# Shaping an antibody against a MarR family regulator

A tryptophan on a loop stands out in this otherwise largely helical site. It belongs to the target, a putative MarR family transcriptional regulator from Rhodococcus, and the binder is an antibody Fv. All structures and shifts in binding described here come from computation, with nothing measured at the bench.

Target sequence: MERSRGLPTDRPAVGQLLVRLLHEFRRELSEPMAARGYGDIRPPHLQIFGNIGWDGRRLTEIAARAELSLSAASELINDLEELGYVERVPDARDRRAKLVVPTVRGRQALQDAAVRVAEIERHWGSLVGHDRFDDACYLLSSLLDELNPEGR

Starting design: VH: QVQLVQSGAEVKKPGSSVKVSCKASGGGFRYHEYHWVRQAPGQGLEWMGGIDPKDGTTDYNQRFKGRVTITADESTSTAYMELSSLRSEDTAVYYCARDENFWFGLTVIAYWGQGTLVTVSS VL: DIVMTQTPLSLSVTPGQPASISCRSSQSKVSPYGSALFHWYLQKPGQSPQLLIYFTSYRASGVPDRFSGSGSGTDFTLKISRVEAEDVGVYYCMQQLGSPYTFGQGTKLEIK

Computed backbone of the complex, before any changes:
Amino acid sequence: MERSRGLPTDRPAVGQLLVRLLHEFRRELSEPMAARGYGDIRPPHLQIFGNIGWDGRRLTEIAARAELSLSAASELINDLEELGYVERVPDARDRRAKLVVPTVRGRQALQDAAVRVAEIERHWGSLVGHDRFDDACYLLSSLLDELNPEGR
Amino acid sequence: QVQLVQSGAEVKKPGSSVKVSCKASGGGFRYHEYHWVRQAPGQGLEWMGGIDPKDGTTDYNQRFKGRVTITADESTSTAYMELSSLRSEDTAVYYCARDENFWFGLTVIAYWGQGTLVTVSS
Amino acid sequence: DIVMTQTPLSLSVTPGQPASISCRSSQSKVSPYGSALFHWYLQKPGQSPQLLIYFTSYRASGVPDRFSGSGSGTDFTLKISRVEAEDVGVYYCMQQLGSPYTFGQGTKLEIK
Repeated sequence: MERSRGLPTDRPAVGQLLVRLLHEFRRELSEPMAARGYGDIRPPHLQIFGNIGWDGRRLTEIAARAELSLSAASELINDLEELGYVERVPDARDRRAKLVVPTVRGRQALQDAAVRVAEIERHWGSLVGHDRFDDACYLLSSLLDELNPEGR
Repeated sequence: QVQLVQSGAEVKKPGSSVKVSCKASGGGFRYHEYHWVRQAPGQGLEWMGGIDPKDGTTDYNQRFKGRVTITADESTSTAYMELSSLRSEDTAVYYCARDENFWFGLTVIAYWGQGTLVTVSS
Repeated sequence: DIVMTQTPLSLSVTPGQPASISCRSSQSKVSPYGSALFHWYLQKPGQSPQLLIYFTSYRASGVPDRFSGSGSGTDFTLKISRVEAEDVGVYYCMQQLGSPYTFGQGTKLEIK
């Protein structure tokens, strides 16, 4: 029964599935976001946005959450600050530290991106069946929980 | 397809308790918040509280704190609301509702059950 | 508690004409989340509430484009460009800015 441990022959391997689906996701996200006036935001910027939070976080925490080096995270945050999506403000709890917080424009972009992502998921669900798509997403989420059991 | 099916109407006496159930269809019960909203006859909507089934975290409207208990059972995909020390002014339709999740932790209460009429009379 | 004040509380409209409903939040300071956490619900006669507009201006799935939402700060507006018979019911604004979440008093829309 369990004789083969090689790669699947009737579908792409999981790594290839993830890469190809990420490319499709980025395509469906980027064009509508650009049409709304956010064409200066690139996919790595959206990744870093997801780790800033609405009330802001310190750069070191953002880098850790994004699984980026501090220098890579700093470059992306500097880009976003120059584009007017985030700003650095003093941390009220520790005046020596700064928080990276979204600007009003940044929060608008995050809200619009969140809505577009929901539209993409609805569209992809319509292609394969909404229940089947949801089950697949929940399975992937459970897998991430198992791979990272200390995360909350 | 999201469906929320609530337990049937109840008639209760003052001072007693009521527990209303809300069975969610579809997968992912643990990944969505469940809320309870009531509507007295001819009146508006009043949020009572909500629960995150993943960790059991609850948030209650302080007007009901001490009288309302919200729970969730992942094994049956069912949320519950129990209201104790019932009074005549608790006569209302009780709705359960599920959120829709968005990136960055944004949510909106989006899907509603059919409602459960609870009548409190002597 | 954040109080959501709707005006008008009742609205009688000739079919085909526009309608506008306002909602004001009692929060005295502009919230950084203002537009993102305001929603509109419609409760048709004998039915459960249904989500109509979320995040101030986004239509829920299946909602006709004659419905639009706008607003900022503490002031929010729902507009119906051309009222139809199926639009009758009670409209509620709602905030999720802070617990407890609160609804406006409701605006009953009727056809003349």

Numbering runs sequentially along each chain, without an antibody scheme. Binder residues are marked heavy or light, and all others are the target's.

At the start, heavy CDR3 and light CDR1 and CDR2 gather around the target's Trp54 and the helix bearing Gln111 and Val115, while heavy CDR1 meets Tyr138. Each trial alters the best design so far, called the incumbent, and is compared with it.

## 1. Heavy R30D and light F55I

Heavy Arg30 grazes Asp145, and light Phe55 rests against Gln111 and Val115. What happens when they become aspartate and isoleucine, respectively?

Predicted binding is far weaker, and the starting design stays. The variant has no reliable pose. Aspartate may repel Asp145, and branched isoleucine may fit the helix less well than a flat ring, but the effects cannot be separated.

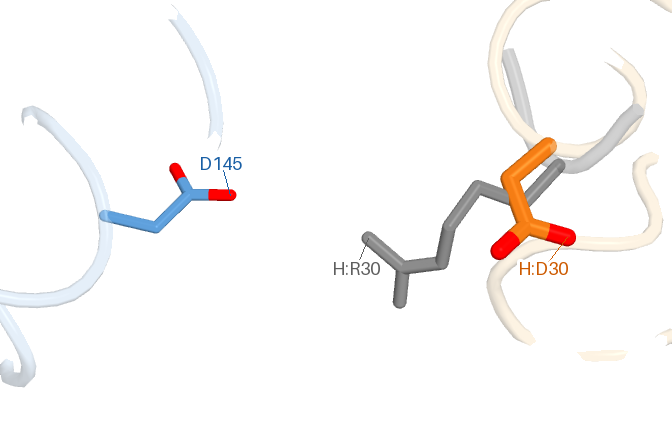
Heavy R30D is overlaid on the earlier pose near Asp145, with the old side chain gray, the new one orange and the target blue. Throughout, dashed lines are the polar contacts of just the one model drawn; only those that persist from model to model count as bonds in the text.

## 2. Heavy H32V and light Y58W

Heavy His32 hydrogen-bonds to Tyr138, while light Tyr58 hydrogen-bonds to Asp112 and leans on Val115. How do valine and tryptophan fare in their places?

The pair weakens predicted binding and is dropped. The complex cannot be modelled with confidence. Valine has no polar side chain and tryptophan lacks tyrosine's hydroxyl, so losing either hydrogen bond could be responsible.

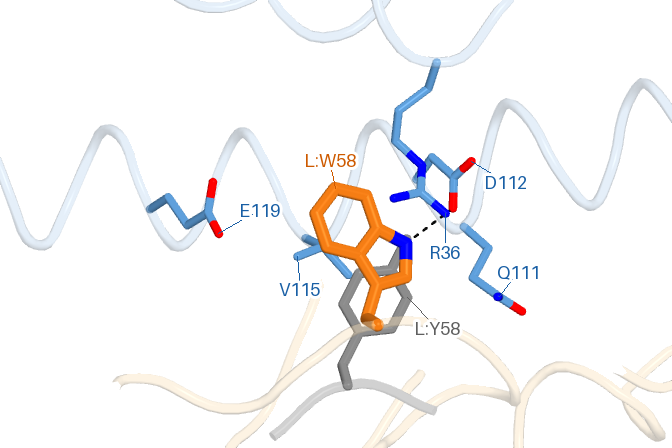
Light Y58W is shown with the target's Arg36, Gln111, Asp112, Val115 and Glu119.

## 3. Heavy G28Y

Heavy Gly28, in CDR1, only brushes Tyr138. What does a tyrosine do here?

Predicted binding is stronger, making this variant the incumbent. Heavy Tyr28 hydrogen-bonds to Asp135 and lies against both it and Tyr138. A ring with a polar tip probably suits this pairing of an aromatic and an acid, which glycine has no side chain to engage.

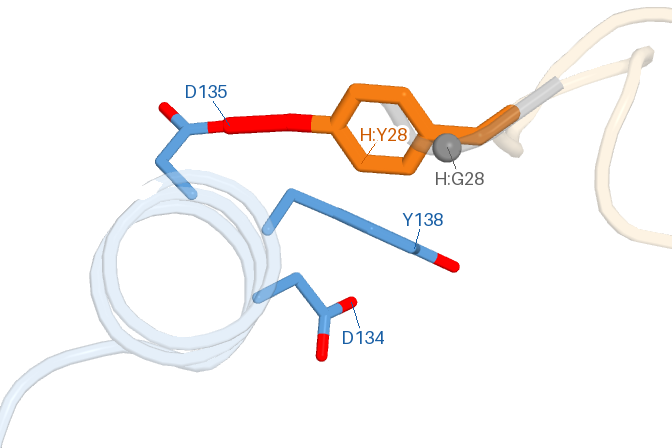
Heavy G28Y appears beside the target's Asp134, Asp135 and Tyr138.

## 4. Light Y54I

Light Tyr54, a framework residue, makes glancing contact with Val115. How does isoleucine compare?

It gives weaker predicted binding, so tyrosine stays. Light Ile54 has no lasting contact with the target. Elsewhere, light Pro32 gains a backbone hydrogen bond to Arg107, but packing is lost between heavy Trp103 and Ala113 and between light Tyr33 and Arg107. The ring may help seat the neighboring loops.

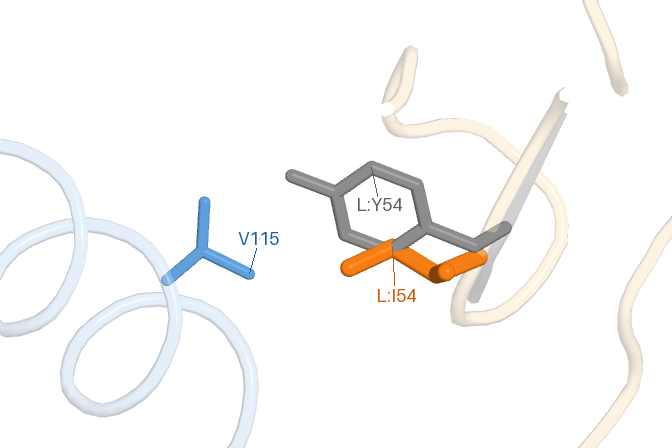
Light Y54I is drawn with the target's Val115.

## 5. Light Y58W

In the incumbent, light Tyr58 of CDR2 hydrogen-bonds to Arg36 and Asp112 and touches Val115. What follows when tryptophan is the only change?

Binding is predicted to be much weaker, and the change is discarded. No dependable pose emerges. Tyrosine's hydroxyl can both donate and accept hydrogen bonds, a role that the bulkier indole probably cannot fill between these charged partners.

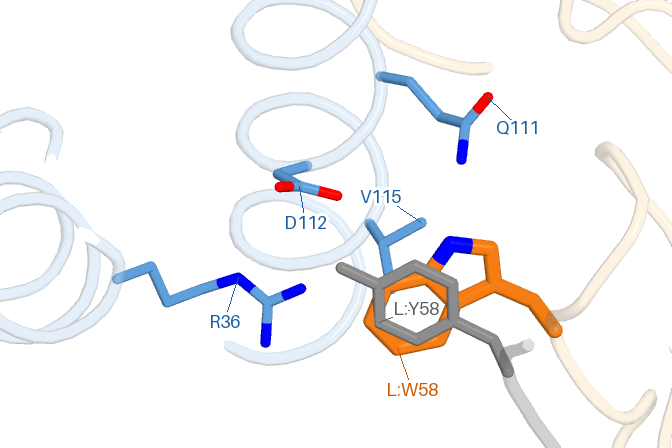
Light Y58W is shown among the target's Arg36, Gln111, Asp112 and Val115.

## 6. Light F55N

Light Phe55, also in CDR2, covers Gln111 and Val115 and makes a backbone hydrogen bond to Gln111. What is the effect of asparagine?

The incumbent holds, as predicted binding is far weaker. The variant's placement is uncertain, but a small polar amide is likely a poor substitute for a broad nonpolar face against Val115.

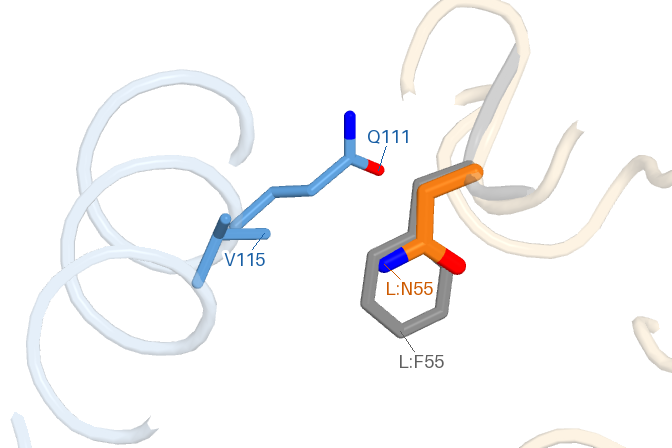
Light F55N is laid onto the earlier pose beside the target's Gln111 and Val115.

## 7. Heavy Y28N, heavy F102M and light Y33S

Heavy Tyr28 engages Asp135 and Tyr138, heavy Phe102 lies over Ala114, Val115 and Ala118, and light Tyr33 meets Arg107 through packing and a backbone hydrogen bond. What if they become asparagine, methionine and serine, in that order?

Much weaker predicted binding results, and none is kept. There is no trustworthy pose to inspect. Removing three rings plausibly sacrifices packing, though no single change can be blamed.

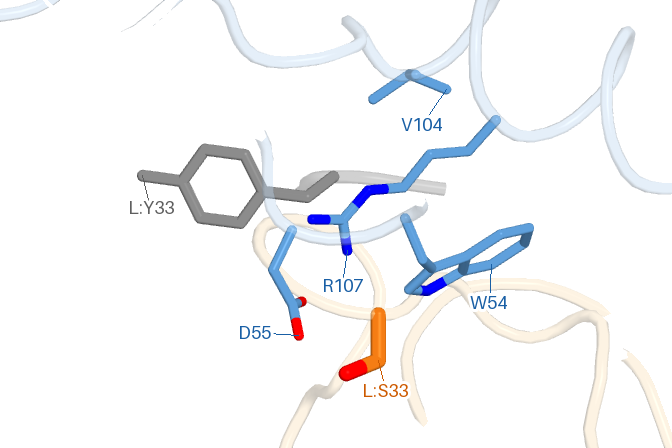
Light Y33S is superimposed on the earlier pose with the target's Trp54, Asp55, Val104 and Arg107.

## 8. Light Y33K and S35G

In CDR1, light Tyr33 contacts Arg107, and light Ser35 skims Trp54, Gln108 and Gln111. Where do lysine and glycine leave the design?

Predicted binding is about the same, and the incumbent remains. Light Lys33 makes a backbone hydrogen bond to Trp54, light Gly35 just reaches Gln111, and light Ala36 gains packing against Gln111. This loop seems able to trade one set of contacts for another.

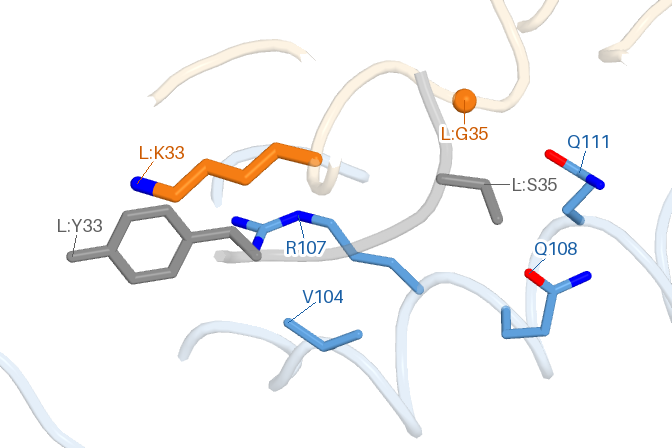
Light Y33K and S35G appear with the target's Val104, Arg107, Gln108 and Gln111.

## 9. Heavy F104G and light P100L

Heavy Phe104 presses on Gly50, Leu110 and Ala114, whereas light Pro100 has no persistent target contact. What comes of putting glycine and leucine at these respective CDR3 positions?

Predicted binding becomes far stronger, and both changes enter the incumbent. Heavy Gly104 lightly touches Gly50, Gly53 and Trp54, and light Leu100 still has no steady partner. Farther off, heavy Arg30 forms a salt bridge with Asp145, and heavy Tyr31 hydrogen-bonds to Asp145 and packs against Ser141. Light Tyr33 loses its packing on Arg107.

A smaller, more flexible heavy CDR3 might let the antibody settle differently, but the leucine could also act indirectly, so the credit belongs to the pair.

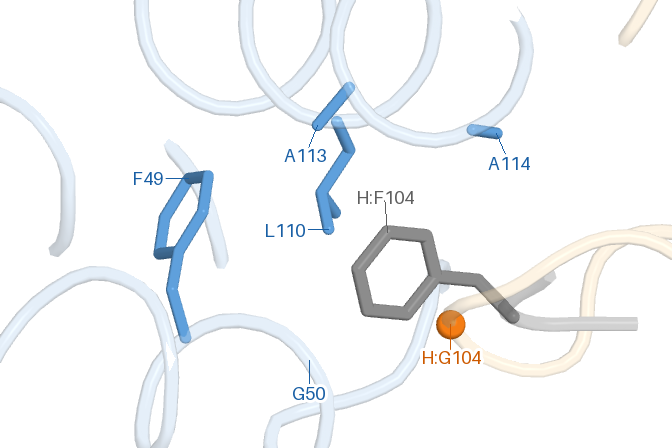
Heavy F104G is drawn with the target's Phe49, Gly50, Leu110, Ala113 and Ala114.

## 10. Light F55L

Light Phe55 still sits against Gln111 and Val115. How does leucine perform there?

With leucine, predicted binding is weaker, so phenylalanine is retained. Light Leu55 makes only faint contact with the same residues. Together with the isoleucine and asparagine variants, this suggests that the ring's shape and reach matter beyond hydrophobicity alone.

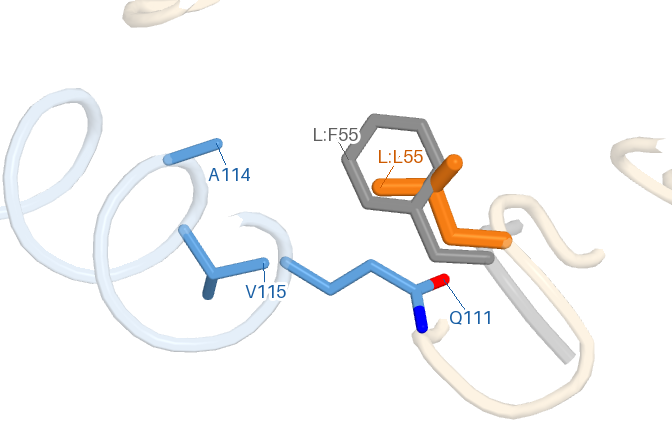
Light F55L is shown beside the target's Gln111, Ala114 and Val115.

## 11. Light G34R

Light Gly34, in CDR1, scarcely meets Asp55 and Arg107. What does arginine do to the prediction?

Predicted binding is essentially unchanged, and the incumbent stands. Light Arg34 does pack against Asp55 and form a salt bridge with it. The cost of stripping water from the charges and restraining a long side chain may cancel the gain.

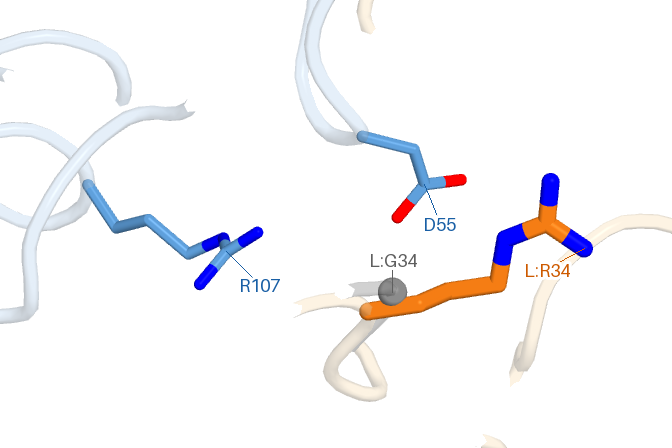
Light G34R appears with the target's Asp55 and Arg107.

## 12. Heavy K54R and light S35A

Heavy Lys54, in CDR2, forms a salt bridge with Asp145, while light Ser35 has a backbone hydrogen bond to Trp54 and rests on Arg107. How do arginine and alanine compare?

They leave predicted binding roughly level and are not adopted. Heavy Arg54 has no stable target contact, light Ala35 keeps both of serine's interactions, and light Leu37 gains contact with Gln111. The serine hydroxyl appears dispensable, and the lost salt bridge may be minor or offset.

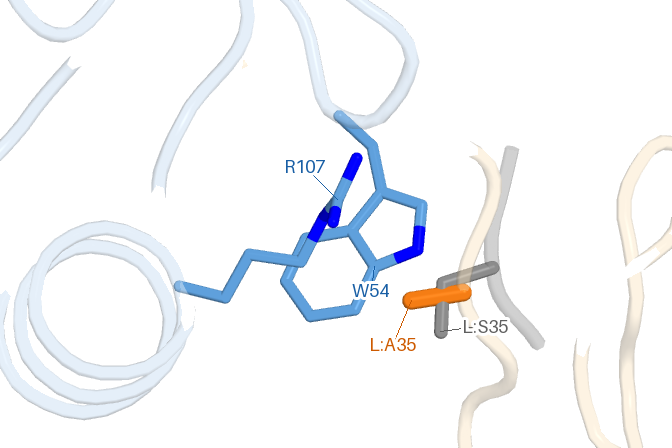
Light S35A is drawn near the target's Trp54 and Arg107.

## 13. Heavy Y28H, heavy D99L and light G34R

Heavy Tyr28 hydrogen-bonds to Asp135 and lies on Tyr138, heavy Asp99 in CDR3 has no steady target partner, and light Gly34 grazes Asp55 and Arg107. What happens with histidine, leucine and arginine, respectively?

Stronger predicted binding makes this the incumbent. Heavy His28 preserves tyrosine's contacts, heavy Leu99 makes no lasting one, light Arg34 again pairs with Asp55, and light Leu37 gains packing on Gln111.

Because the arginine alone makes little difference, the heavy changes or the combination probably matter. The contacts do not explain how.

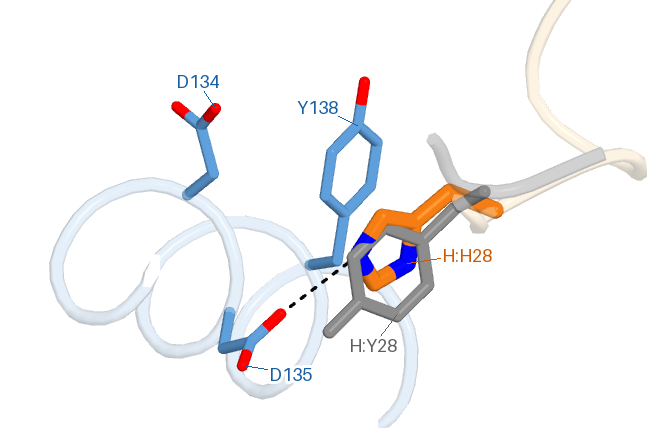
Heavy Y28H is shown with the target's Asp134, Asp135 and Tyr138.

## 14. Heavy R30Q and light Y54F

Heavy Arg30 forms a salt bridge with Asp145, and light Tyr54 now packs against Val115. What do glutamine and phenylalanine bring?

Predicted binding hardly moves, so neither is carried forward. Heavy Gln30 loses steady contact, while light Phe54 stays on Val115. The ring at light position 54 seems to matter more than its hydroxyl, and Asp145 may be adequately served by its other partners.

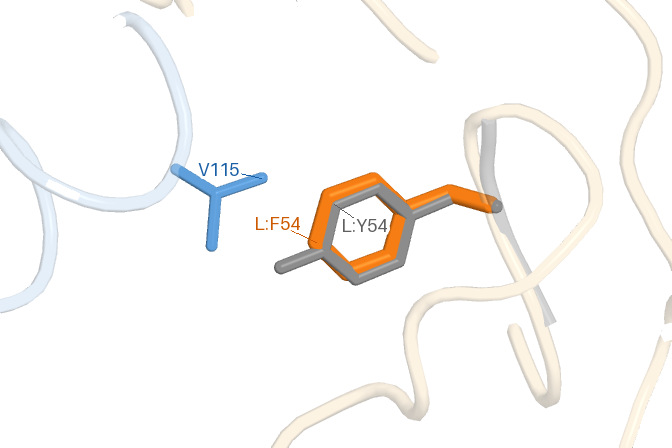
Light Y54F appears next to the target's Val115.

## The resulting design

The best design overall comes from trial 13, with far stronger predicted binding than the start. Relative to the starting sequence, it carries heavy G28H, D99L and F104G, plus light G34R and P100L, and its interface is modelled with confidence.

Final design: VH: QVQLVQSGAEVKKPGSSVKVSCKASGGHFRYHEYHWVRQAPGQGLEWMGGIDPKDGTTDYNQRFKGRVTITADESTSTAYMELSSLRSEDTAVYYCARLENFWGGLTVIAYWGQGTLVTVSS VL: DIVMTQTPLSLSVTPGQPASISCRSSQSKVSPYRSALFHWYLQKPGQSPQLLIYFTSYRASGVPDRFSGSGSGTDFTLKISRVEAEDVGVYYCMQQLGSLYTFGQGTKLEIK

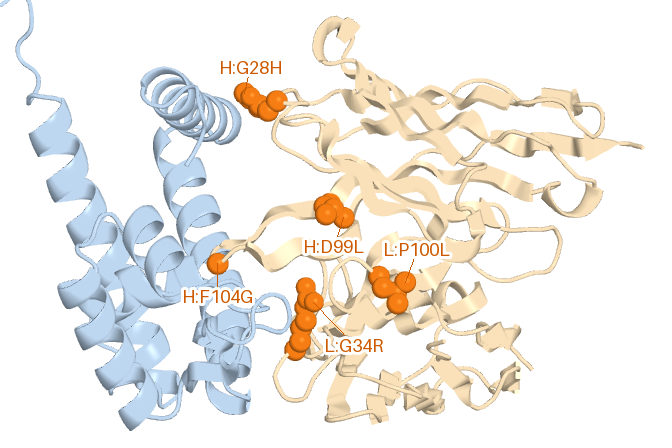
The whole final complex shows the target in pale blue, the binder in pale orange and the side chains that differ from the start as orange spheres.

## What this target wants from a binder

The predictions favor aromatic side chains along the helix from Gln111 to Ala118. Light Phe55 covers Gln111 and Val115, light Tyr58 adds a hydrogen bond to Asp112, and light position 54 accepts tyrosine or phenylalanine. Heavy Phe102 and Trp103 also pack here, although neither is tested alone.

Around Asp135 and Tyr138, they favor a hydrogen-bonding ring, tyrosine or histidine, at heavy position 28, alongside heavy Tyr31 and His32. Heavy Leu106 and light Leu37 give Trp54 nonpolar neighbors. Heavy Gly104 with light Leu100 is favored as a pair, and heavy Leu99 has support only in combination. Individual salt bridges to Asp55 or Asp145 appear to count for little.

The changes to avoid, on these predictions, are nonaromatic residues at light positions 54 and 55, tryptophan at light position 58, and the joint loss of the rings at heavy 28, heavy 102 and light 33.